The target is a carboxylesterase with the sequence: MSLLVNADNFALAETHRMMRDLQRNAGGVNRFLHSRTPADIENQAVIRLNRDTLYSFAVVDISAGATFTLPEHGDRYMSAMVVDEHHYIDAVFHGAGEHRLTLDEFDTPYVVLAVRTLVDPTDAADVAAVAALQDQIALDAVSATEFEMPDYDTTTFDETRDALLALARNLTGFDEMFGSADEVDPVRHLIGTAAGWGGLPSSEASYIGVDPRLPVGSYELTVGDVPVDGFWSISVYNAAGFFEPNAQGAYTVNNITGVRGDDGTITVRFGDHPAGLPNVLPITEGWNYLVRLYRPRPEIADGSWSFPTIAS

The starting design is a 72-residue minibinder: SSDIKLIYSQSGFLAQLLYMGIPSFFELGKRIVKFLNKNKDDFSEVEKEILEHQKKFLKKKFPEEDDFNFDD

The two are predicted to dock like this:
Amino acid sequence: MSLLVNADNFALAETHRMMRDLQRNAGGVNRFLHSRTPADIENQAVIRLNRDTLYSFAVVDISAGATFTLPEHGDRYMSAMVVDEHHYIDAVFHGAGEHRLTLDEFDTPYVVLAVRTLVDPTDAADVAAVAALQDQIALDAVSATEFEMPDYDTTTFDETRDALLALARNLTGFDEMFGSADEVDPVRHLIGTAAGWGGLPSSEASYIGVDPRLPVGSYELTVGDVPVDGFWSISVYNAAGFFEPNAQGAYTVNNITGVRGDDGTITVRFGDHPAGLPNVLPITEGWNYLVRLYRPRPEIADGSWSFPTIAS
Amino acid sequence: SSDIKLIYSQSGFLAQLLYMGIPSFFELGKRIVKFLNKNKDDFSEVEKEILEHQKKFLKKKFPEEDDFNFDD
Repeated sequence: MSLLVNADNFALAETHRMMRDLQRNAGGVNRFLHSRTPADIENQAVIRLNRDTLYSFAVVDISAGATFTLPEHGDRYMSAMVVDEHHYIDAVFHGAGEHRLTLDEFDTPYVVLAVRTLVDPTDAADVAAVAALQDQIALDAVSATEFEMPDYDTTTFDETRDALLALARNLTGFDEMFGSADEVDPVRHLIGTAAGWGGLPSSEASYIGVDPRLPVGSYELTVGDVPVDGFWSISVYNAAGFFEPNAQGAYTVNNITGVRGDDGTITVRFGDHPAGLPNVLPITEGWNYLVRLYRPRPEIADGSWSFPTIAS
Repeated sequence: SSDIKLIYSQSGFLAQLLYMGIPSFFELGKRIVKFLNKNKDDFSEVEKEILEHQKKFLKKKFPEEDDFNFDD
């Protein structure tokens, strides 16, 4: 007997579909599926594509407890987000070492463990270093019962998704879509399940879209101390919001890969600049950029600190 | 200037699943693009360009999927 899908159970049904698909592609429960390569500049499906991190995913049976281990990763951002069957996120772990997954801490017997690892996408050696870190993520669960998705009615599943996508059409931002049941707005959580499943809670990531409304030219932005416990990045996009291919292969600068000046700041350079200057990002007509802030401190959220702007 | 329409950007999680080229996620991507295509009469020129990128991506990434038509 097929289960009807509607607004009451869509978050559960969609999360179950994600778990089934991830488990199948990982080769079973309690197994990681790793994404090893940066997103392809030649084929971009979404605007403002993220090339800062590579991903690892596992469906974990926590009904009798599990432990996962993050390898030593130094200053490299690495996070493990735990998504329960209702699409709630009650924890994001950052530290190297062992972390426990228990049913009394998480409300459902299955979770998705989503690991994000910072990468320099332009450096083949760094891509290989991240792959090695991904291979060192350990997972030890007491129970290994494969997740079985309930028999959801496909017609009402698709009807419900289409309705939620219609509601998402003119929404902006991700505020209150992801997090614990107490952190989310119920309506935004439901819409975010359909339109953006598995996003980070606002406490874990903040995004600042900047359209400077400047013609192609030469511009600078100097970044000092940024109140984040993770990392920050600037990615440049064309007018439509895609990475524009360029001969330099340069799309992003962050606080780990950016070349620092003598004063410790990172000067990000947009457009044409003399040869040999660091941190140069080519631009095109209608260009814009996105600031990503991982593990933002409270002064970002309350507005008492602002990300620097282009020097005039 | 944080006016990023949710439906065009997707979470990094969903984007990564699509870029891995896993066929079981093709149907989700196809459903989203069909939804956008159905609503294209109200789109700006930039939004039409975004939609065309998304169509090309699905056709290139999932070339073995038979007869998908975004105009239904």

All structures and binding effects are computational predictions, not experimental measurements.

The first mutant carries Q10M+Q54F, and predicted binding rises. Binder Met10, in a loop, still rests against target Val46 but gives up glutamine's hydrogen bond to the Ala195 backbone. In binder helix 4, Phe54 packs against target Ala45 instead of bonding to its backbone. Nonpolar contact may suit these small aliphatic residues, and the mutant becomes the reference.

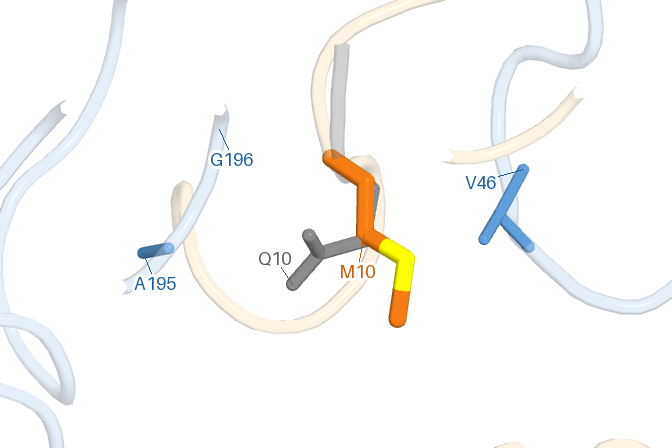
Q10M beside target Val46, Ala195 and Gly196, with the old side chain gray, the new one orange and target residues blue. Here and below, any dashes link polar atoms that lie close in one sampled model; the description keeps to bonds found in a majority of the models.

Consider next F35W+F54A, which leaves modelled binding about the same. In binder helix 3, Trp35 keeps phenylalanine's contacts with target Leu165 and Ala166, reaches Arg169 and bonds to the Asp162 backbone. Binder Ala54, however, scarcely reaches target Ala45. A gain and a loss may cancel, and neither mutation is kept.

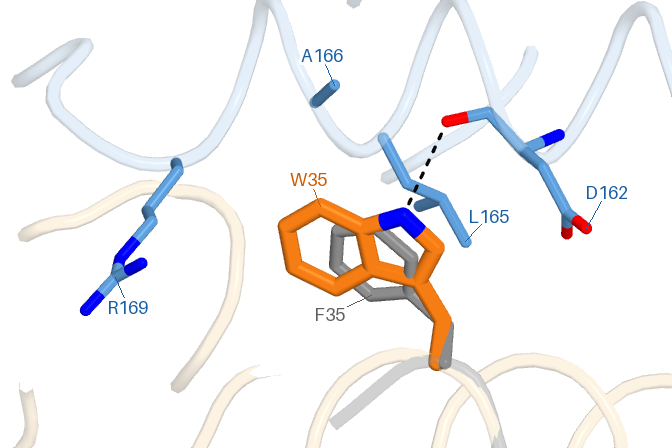
F35W beside target Asp162, Leu165, Ala166 and Arg169.

For Y8I+L14V, the prediction is little change in affinity. In binder helix 1, Ile8 still touches target Ile47 but loses the backbone hydrogen bond. In helix 2, Val14 meets target Trp197 where leucine met Gly196. Contacts seem mostly redistributed, and the reference stands.

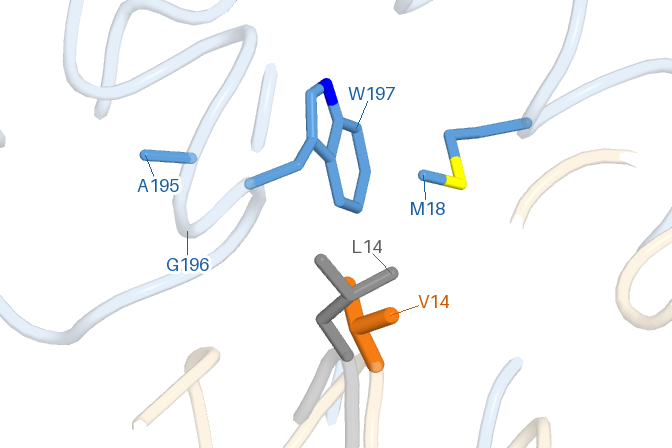
L14V near target Met18, Gly196 and Trp197.

With I7T+M20L, computed binding drops, and the pair is discarded. Binder Thr7 exchanges packing against target Leu165 for hydrogen bonds to the backbone of Ala168 and Arg169. Binder Leu20 retains methionine's partners, target Leu33, Ser35 and Phe57, so the lost hydrophobic contact at position 7 is the likelier cause.

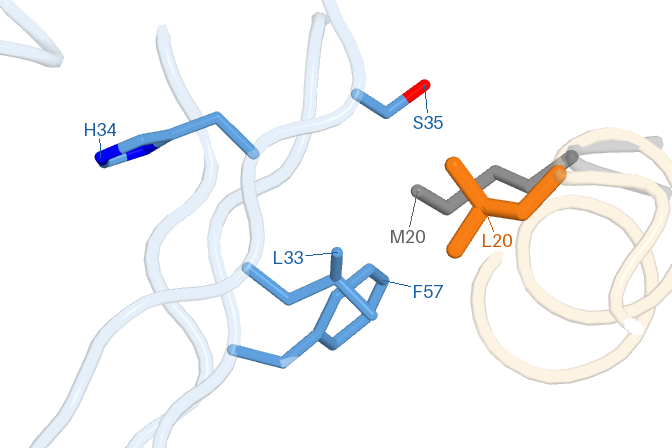
M20L beside target Leu33, Ser35 and Phe57.

The combination I7T+S11A+D42N+I50Y also worsens predicted binding and is set aside. Binder Thr7 again leaves target Leu165, while Ala11 loses the loop serine's hydrogen bonds to the backbone of target Gly196 and Trp197. New bonds, from the binder's Asn42 backbone to target Arg169 and from binder Tyr50 to the target's Ala240 backbone, apparently do not compensate.

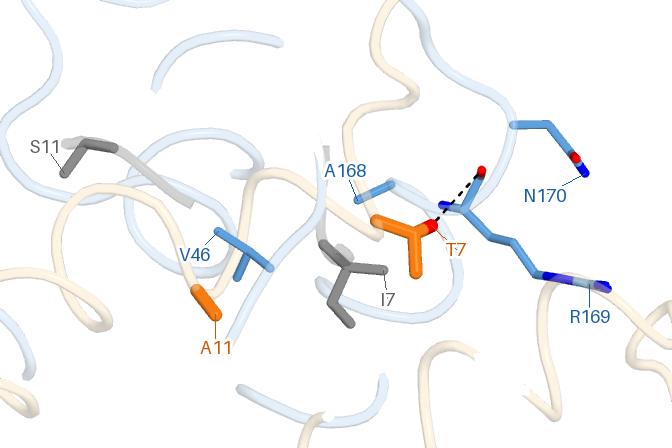
S11A and I7T near target Val46, Ala168 and Arg169, with the old binder laid onto the new pose.

For L6F+Y19Q+I22N+F35V, expected affinity is about level, so the reference remains. Binder Phe6 loses leucine's contacts with target Phe174, Met177 and Ala195, and binder Val35 trades target Ala166 for Asp162. New hydrogen bonds may offset the lost packing: binder Gln19 engages the backbone of target Asn43 and Ala45, and binder Asn22 engages target Asn25.

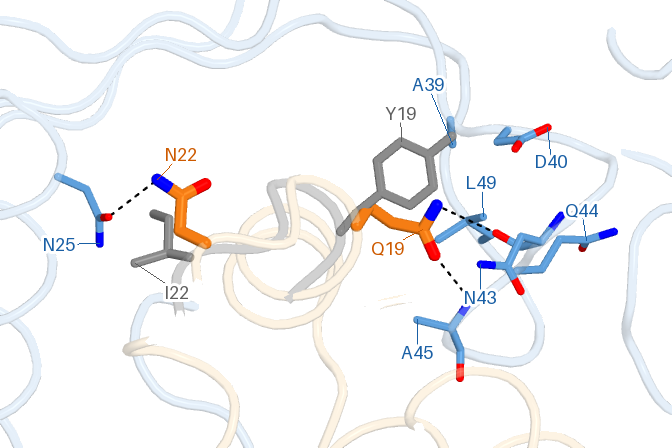
Y19Q and I22N near target Asn25, Asn43, Ala45 and Leu49.

With I4L+K5S, modelled binding holds steady. Binder position 4 shifts from target Arg48 to Ile47, while Ser5 replaces lysine's hydrogen bond to target Asn170 with bonds to the backbone of Ala168 and Arg169. The start of helix 1 appears tolerant of such exchanges, and neither is carried forward.

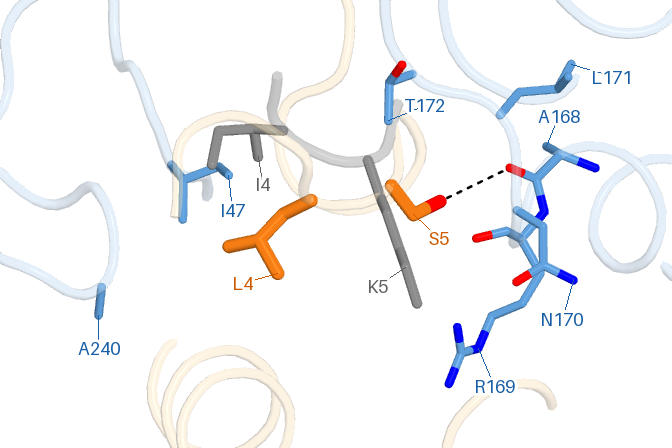
I4L and K5S near target Ile47, Ala168, Arg169 and Asn170.

Consider Y19E+I22L, which improves predicted binding and gives a new reference. In binder helix 2, Glu19 bonds to the backbone of target Ala45, whereas tyrosine lay against Ala39. In the following loop, Leu22 keeps isoleucine's contact with target Asn25. An accessible backbone could suit a polar partner, although the two mutations are not tested separately.

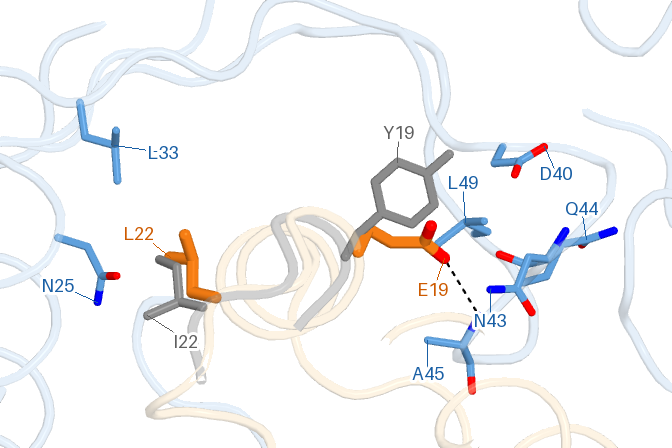
Y19E and I22L near target Asn25, Leu33 and Ala45.

For Q16Y+K60Y, the prediction is a large loss of affinity, and both are dropped. Binder Tyr16 preserves glutamine's contacts with target Ser35 and Tyr55, and binder Tyr60 adds a hydrogen bond to target Asn43. These local contacts do not explain the result, though the binder's N-terminus also loses contact with target Gly173, Phe174 and Gly209.

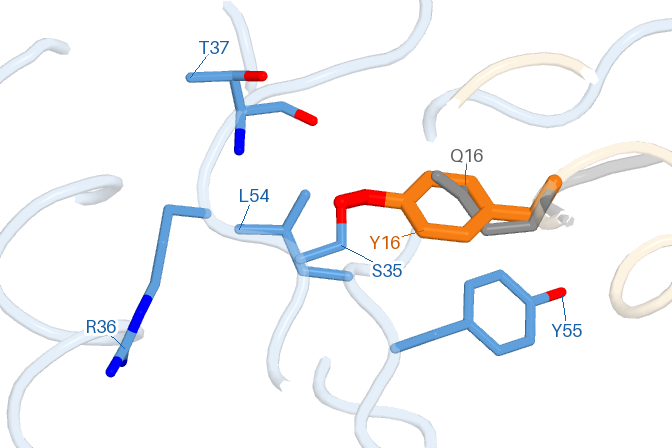
Q16Y beside target Ser35, Thr37 and Tyr55.

With D3L+N39E, computed binding rises. Binder Leu3 lies against target Ala168, where aspartate touched Thr172. In helix 3, Glu39 forms a salt bridge with target Arg169, which asparagine only grazed. Both are plausible matches, nonpolar to nonpolar and acid to base, and the mutant becomes the reference.

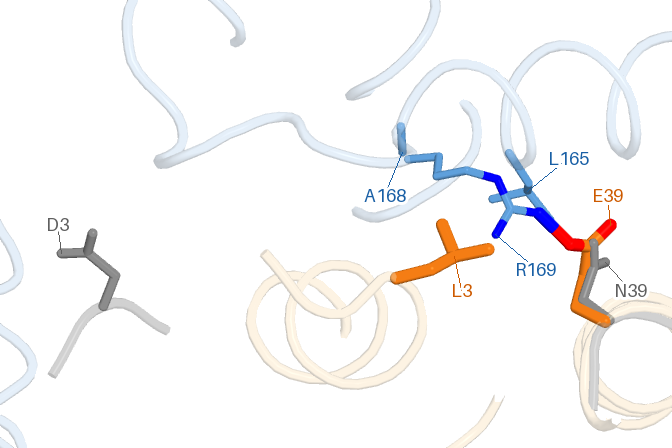
D3L and N39E near target Leu165, Ala168 and Arg169, with the old binder laid onto the new pose.

The combination M10Q+Q16W+F25H+E39D greatly worsens modelled binding and is not kept. Binder Gln10 loses methionine's contacts with target Met177 and Ala195, and binder Trp16 forfeits the hydrogen bond to target Ser35. Binder His25 bonds to target Asp21 but leaves Leu22. Since binder Asp39 preserves the salt bridge, lost hydrophobic packing and the bulk at position 16 are the stronger suspects.

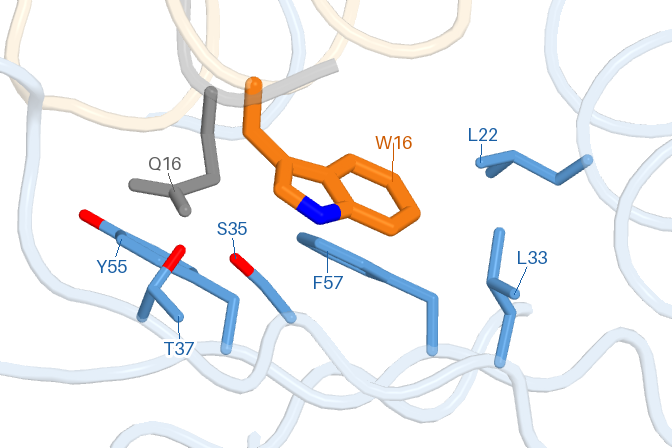
Q16W among target Leu22, Leu33, Ser35, Tyr55 and Phe57.

For F13W+F25Y, expected affinity falls sharply, leaving the reference in place. Binder Trp13 keeps phenylalanine's contacts with target Phe57, Trp197 and Gly198 and adds Tyr55, Met81 and Ala114. Binder Tyr25 bonds to the backbone of target Leu22 instead of packing against that residue. The larger ring may crowd its pocket, or the hydroxyl may be costly to bury; added contacts need not mean a better fit.

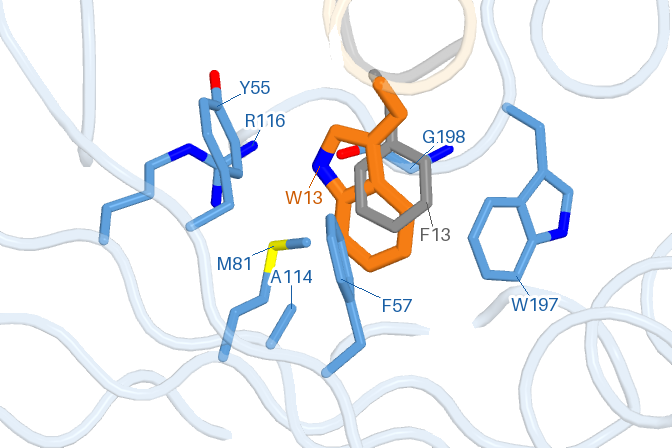
F13W among target Tyr55, Phe57, Met81, Ala114 and Trp197.

With S9N+F54H, predicted binding holds steady, and the reference is unchanged. Binder position 9 moves from target Phe174 to Arg48, while His54 replaces packing against target Ala45 with a hydrogen bond to its backbone. Position 54 thus seems to accept either kind of contact.

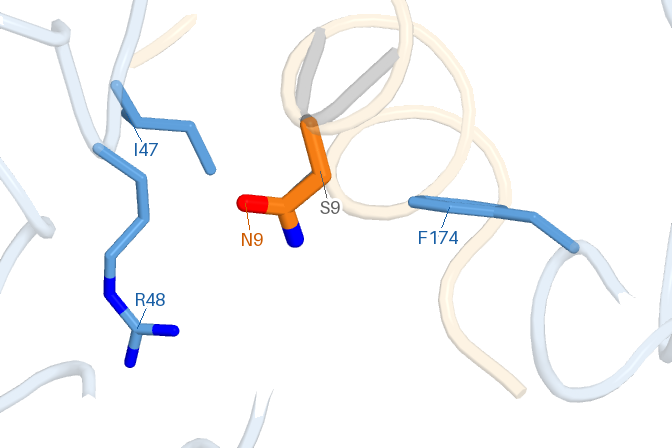
S9N near target Ile47, Arg48 and Phe174.

Consider S24T+F54H+F57V+K61D, which makes computed binding much worse and is discarded. Binder Thr24 keeps serine's contacts, His54 again bonds to target Ala45, and binder Asp61 gains a hydrogen bond to target Asn43. Binder Val57 touches only target Ala45, where phenylalanine also covered Asn43 and Gln44. Losing that broad ring is a plausible cause, though the charge reversal at position 61 could contribute.

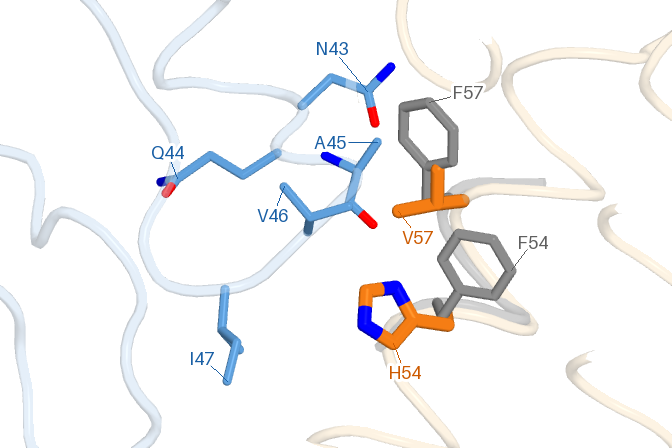
F57V and F54H beside target Asn43, Gln44, Ala45 and Val46.

For L6F+Y8L+L28I+R31S, the prediction is a gain in affinity, and all four enter the reference. Binder Phe6 adds target Met177 to leucine's contacts with Ala168, Leu171 and Phe174. Binder Leu8 stays against target Val46 and gains a backbone hydrogen bond with Ile47, while binder position 28 moves from target Arg161 to Met18. Binder Ser31 surrenders salt bridges to target Asp158 and Asp162 for a hydrogen bond to Arg17. Better hydrophobic fit may be responsible, but Phe6 missed this patch in an earlier mutant, so its role probably depends on context.

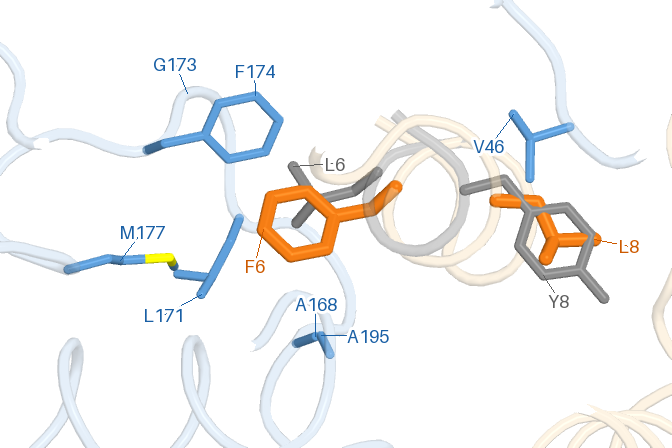
L6F and Y8L near target Val46, Leu171, Phe174 and Met177.

With F6L+E19A+I28T+V46P, modelled binding drops steeply. Binder Leu6 loses target Met177, and binder Thr28 leaves target Met18 to bond with Arg17. Binder Ala19 and Pro46 lose their hold on target Ala39 and Ala240, respectively, and proline may also disturb helix 4. The combined loss of packing probably accounts for the result, and the reference is retained.

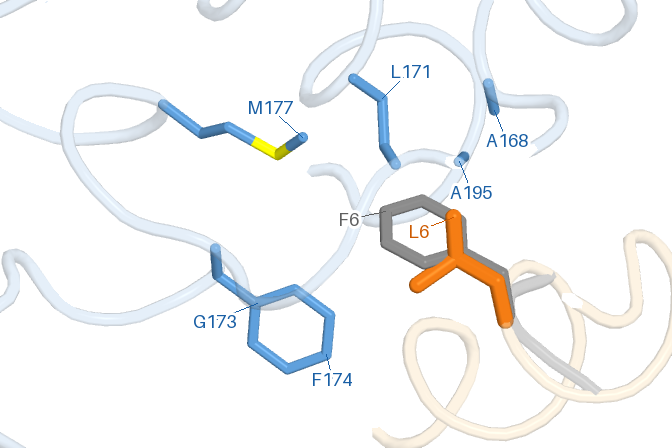
F6L near target Ala168, Leu171, Phe174 and Met177.

The best design carries D3L+L6F+Y8L+Q10M+Y19E+I22L+L28I+R31S+N39E+Q54F and is predicted to bind far better than the start: SSLIKFILSMSGFLAQLLEMGLPSFFEIGKSIVKFLNKEKDDFSEVEKEILEHFKKFLKKKFPEEDDFNFDD

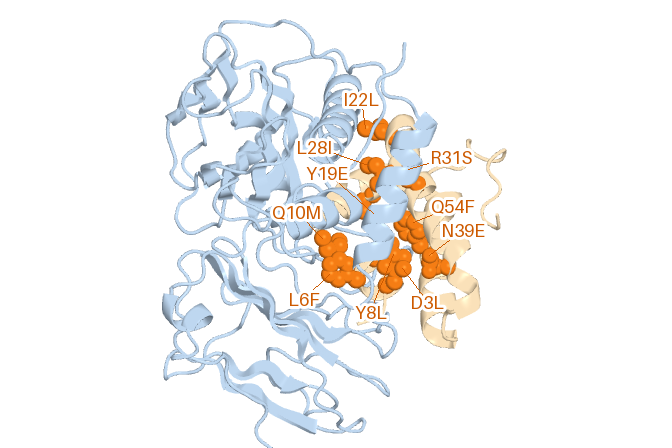
The final complex, with the target pale blue, the binder pale orange and side chains that differ from the start as orange spheres.

The predictions favor a largely hydrophobic interface, although every mutant combines mutations and individual preferences remain inferences. Binder Phe6 and Met10 cover target Phe174 and Met177, binder Ile7 and Phe35 cover target Leu165, and binder Leu14 and Ile28 meet target Met18. Phenylalanine suits binder position 13 against target Phe57 and Trp197, position 25 against target Leu22, and position 57 across target Asn43 to Ala45. The favored polar residues on the binder are Ser11, Gln16 and an acid at position 39 facing target Arg169, while positions 4, 5, 9 and 54 appear more tolerant.

The changes to avoid on the binder are those that accompany predicted losses: aromatic residues at position 16, tryptophan at 13, polar rings at 25, threonine at 7 or 28, valine at 57 and proline at 46. In these models, a new hydrogen bond is an unreliable substitute for well-fitted nonpolar packing.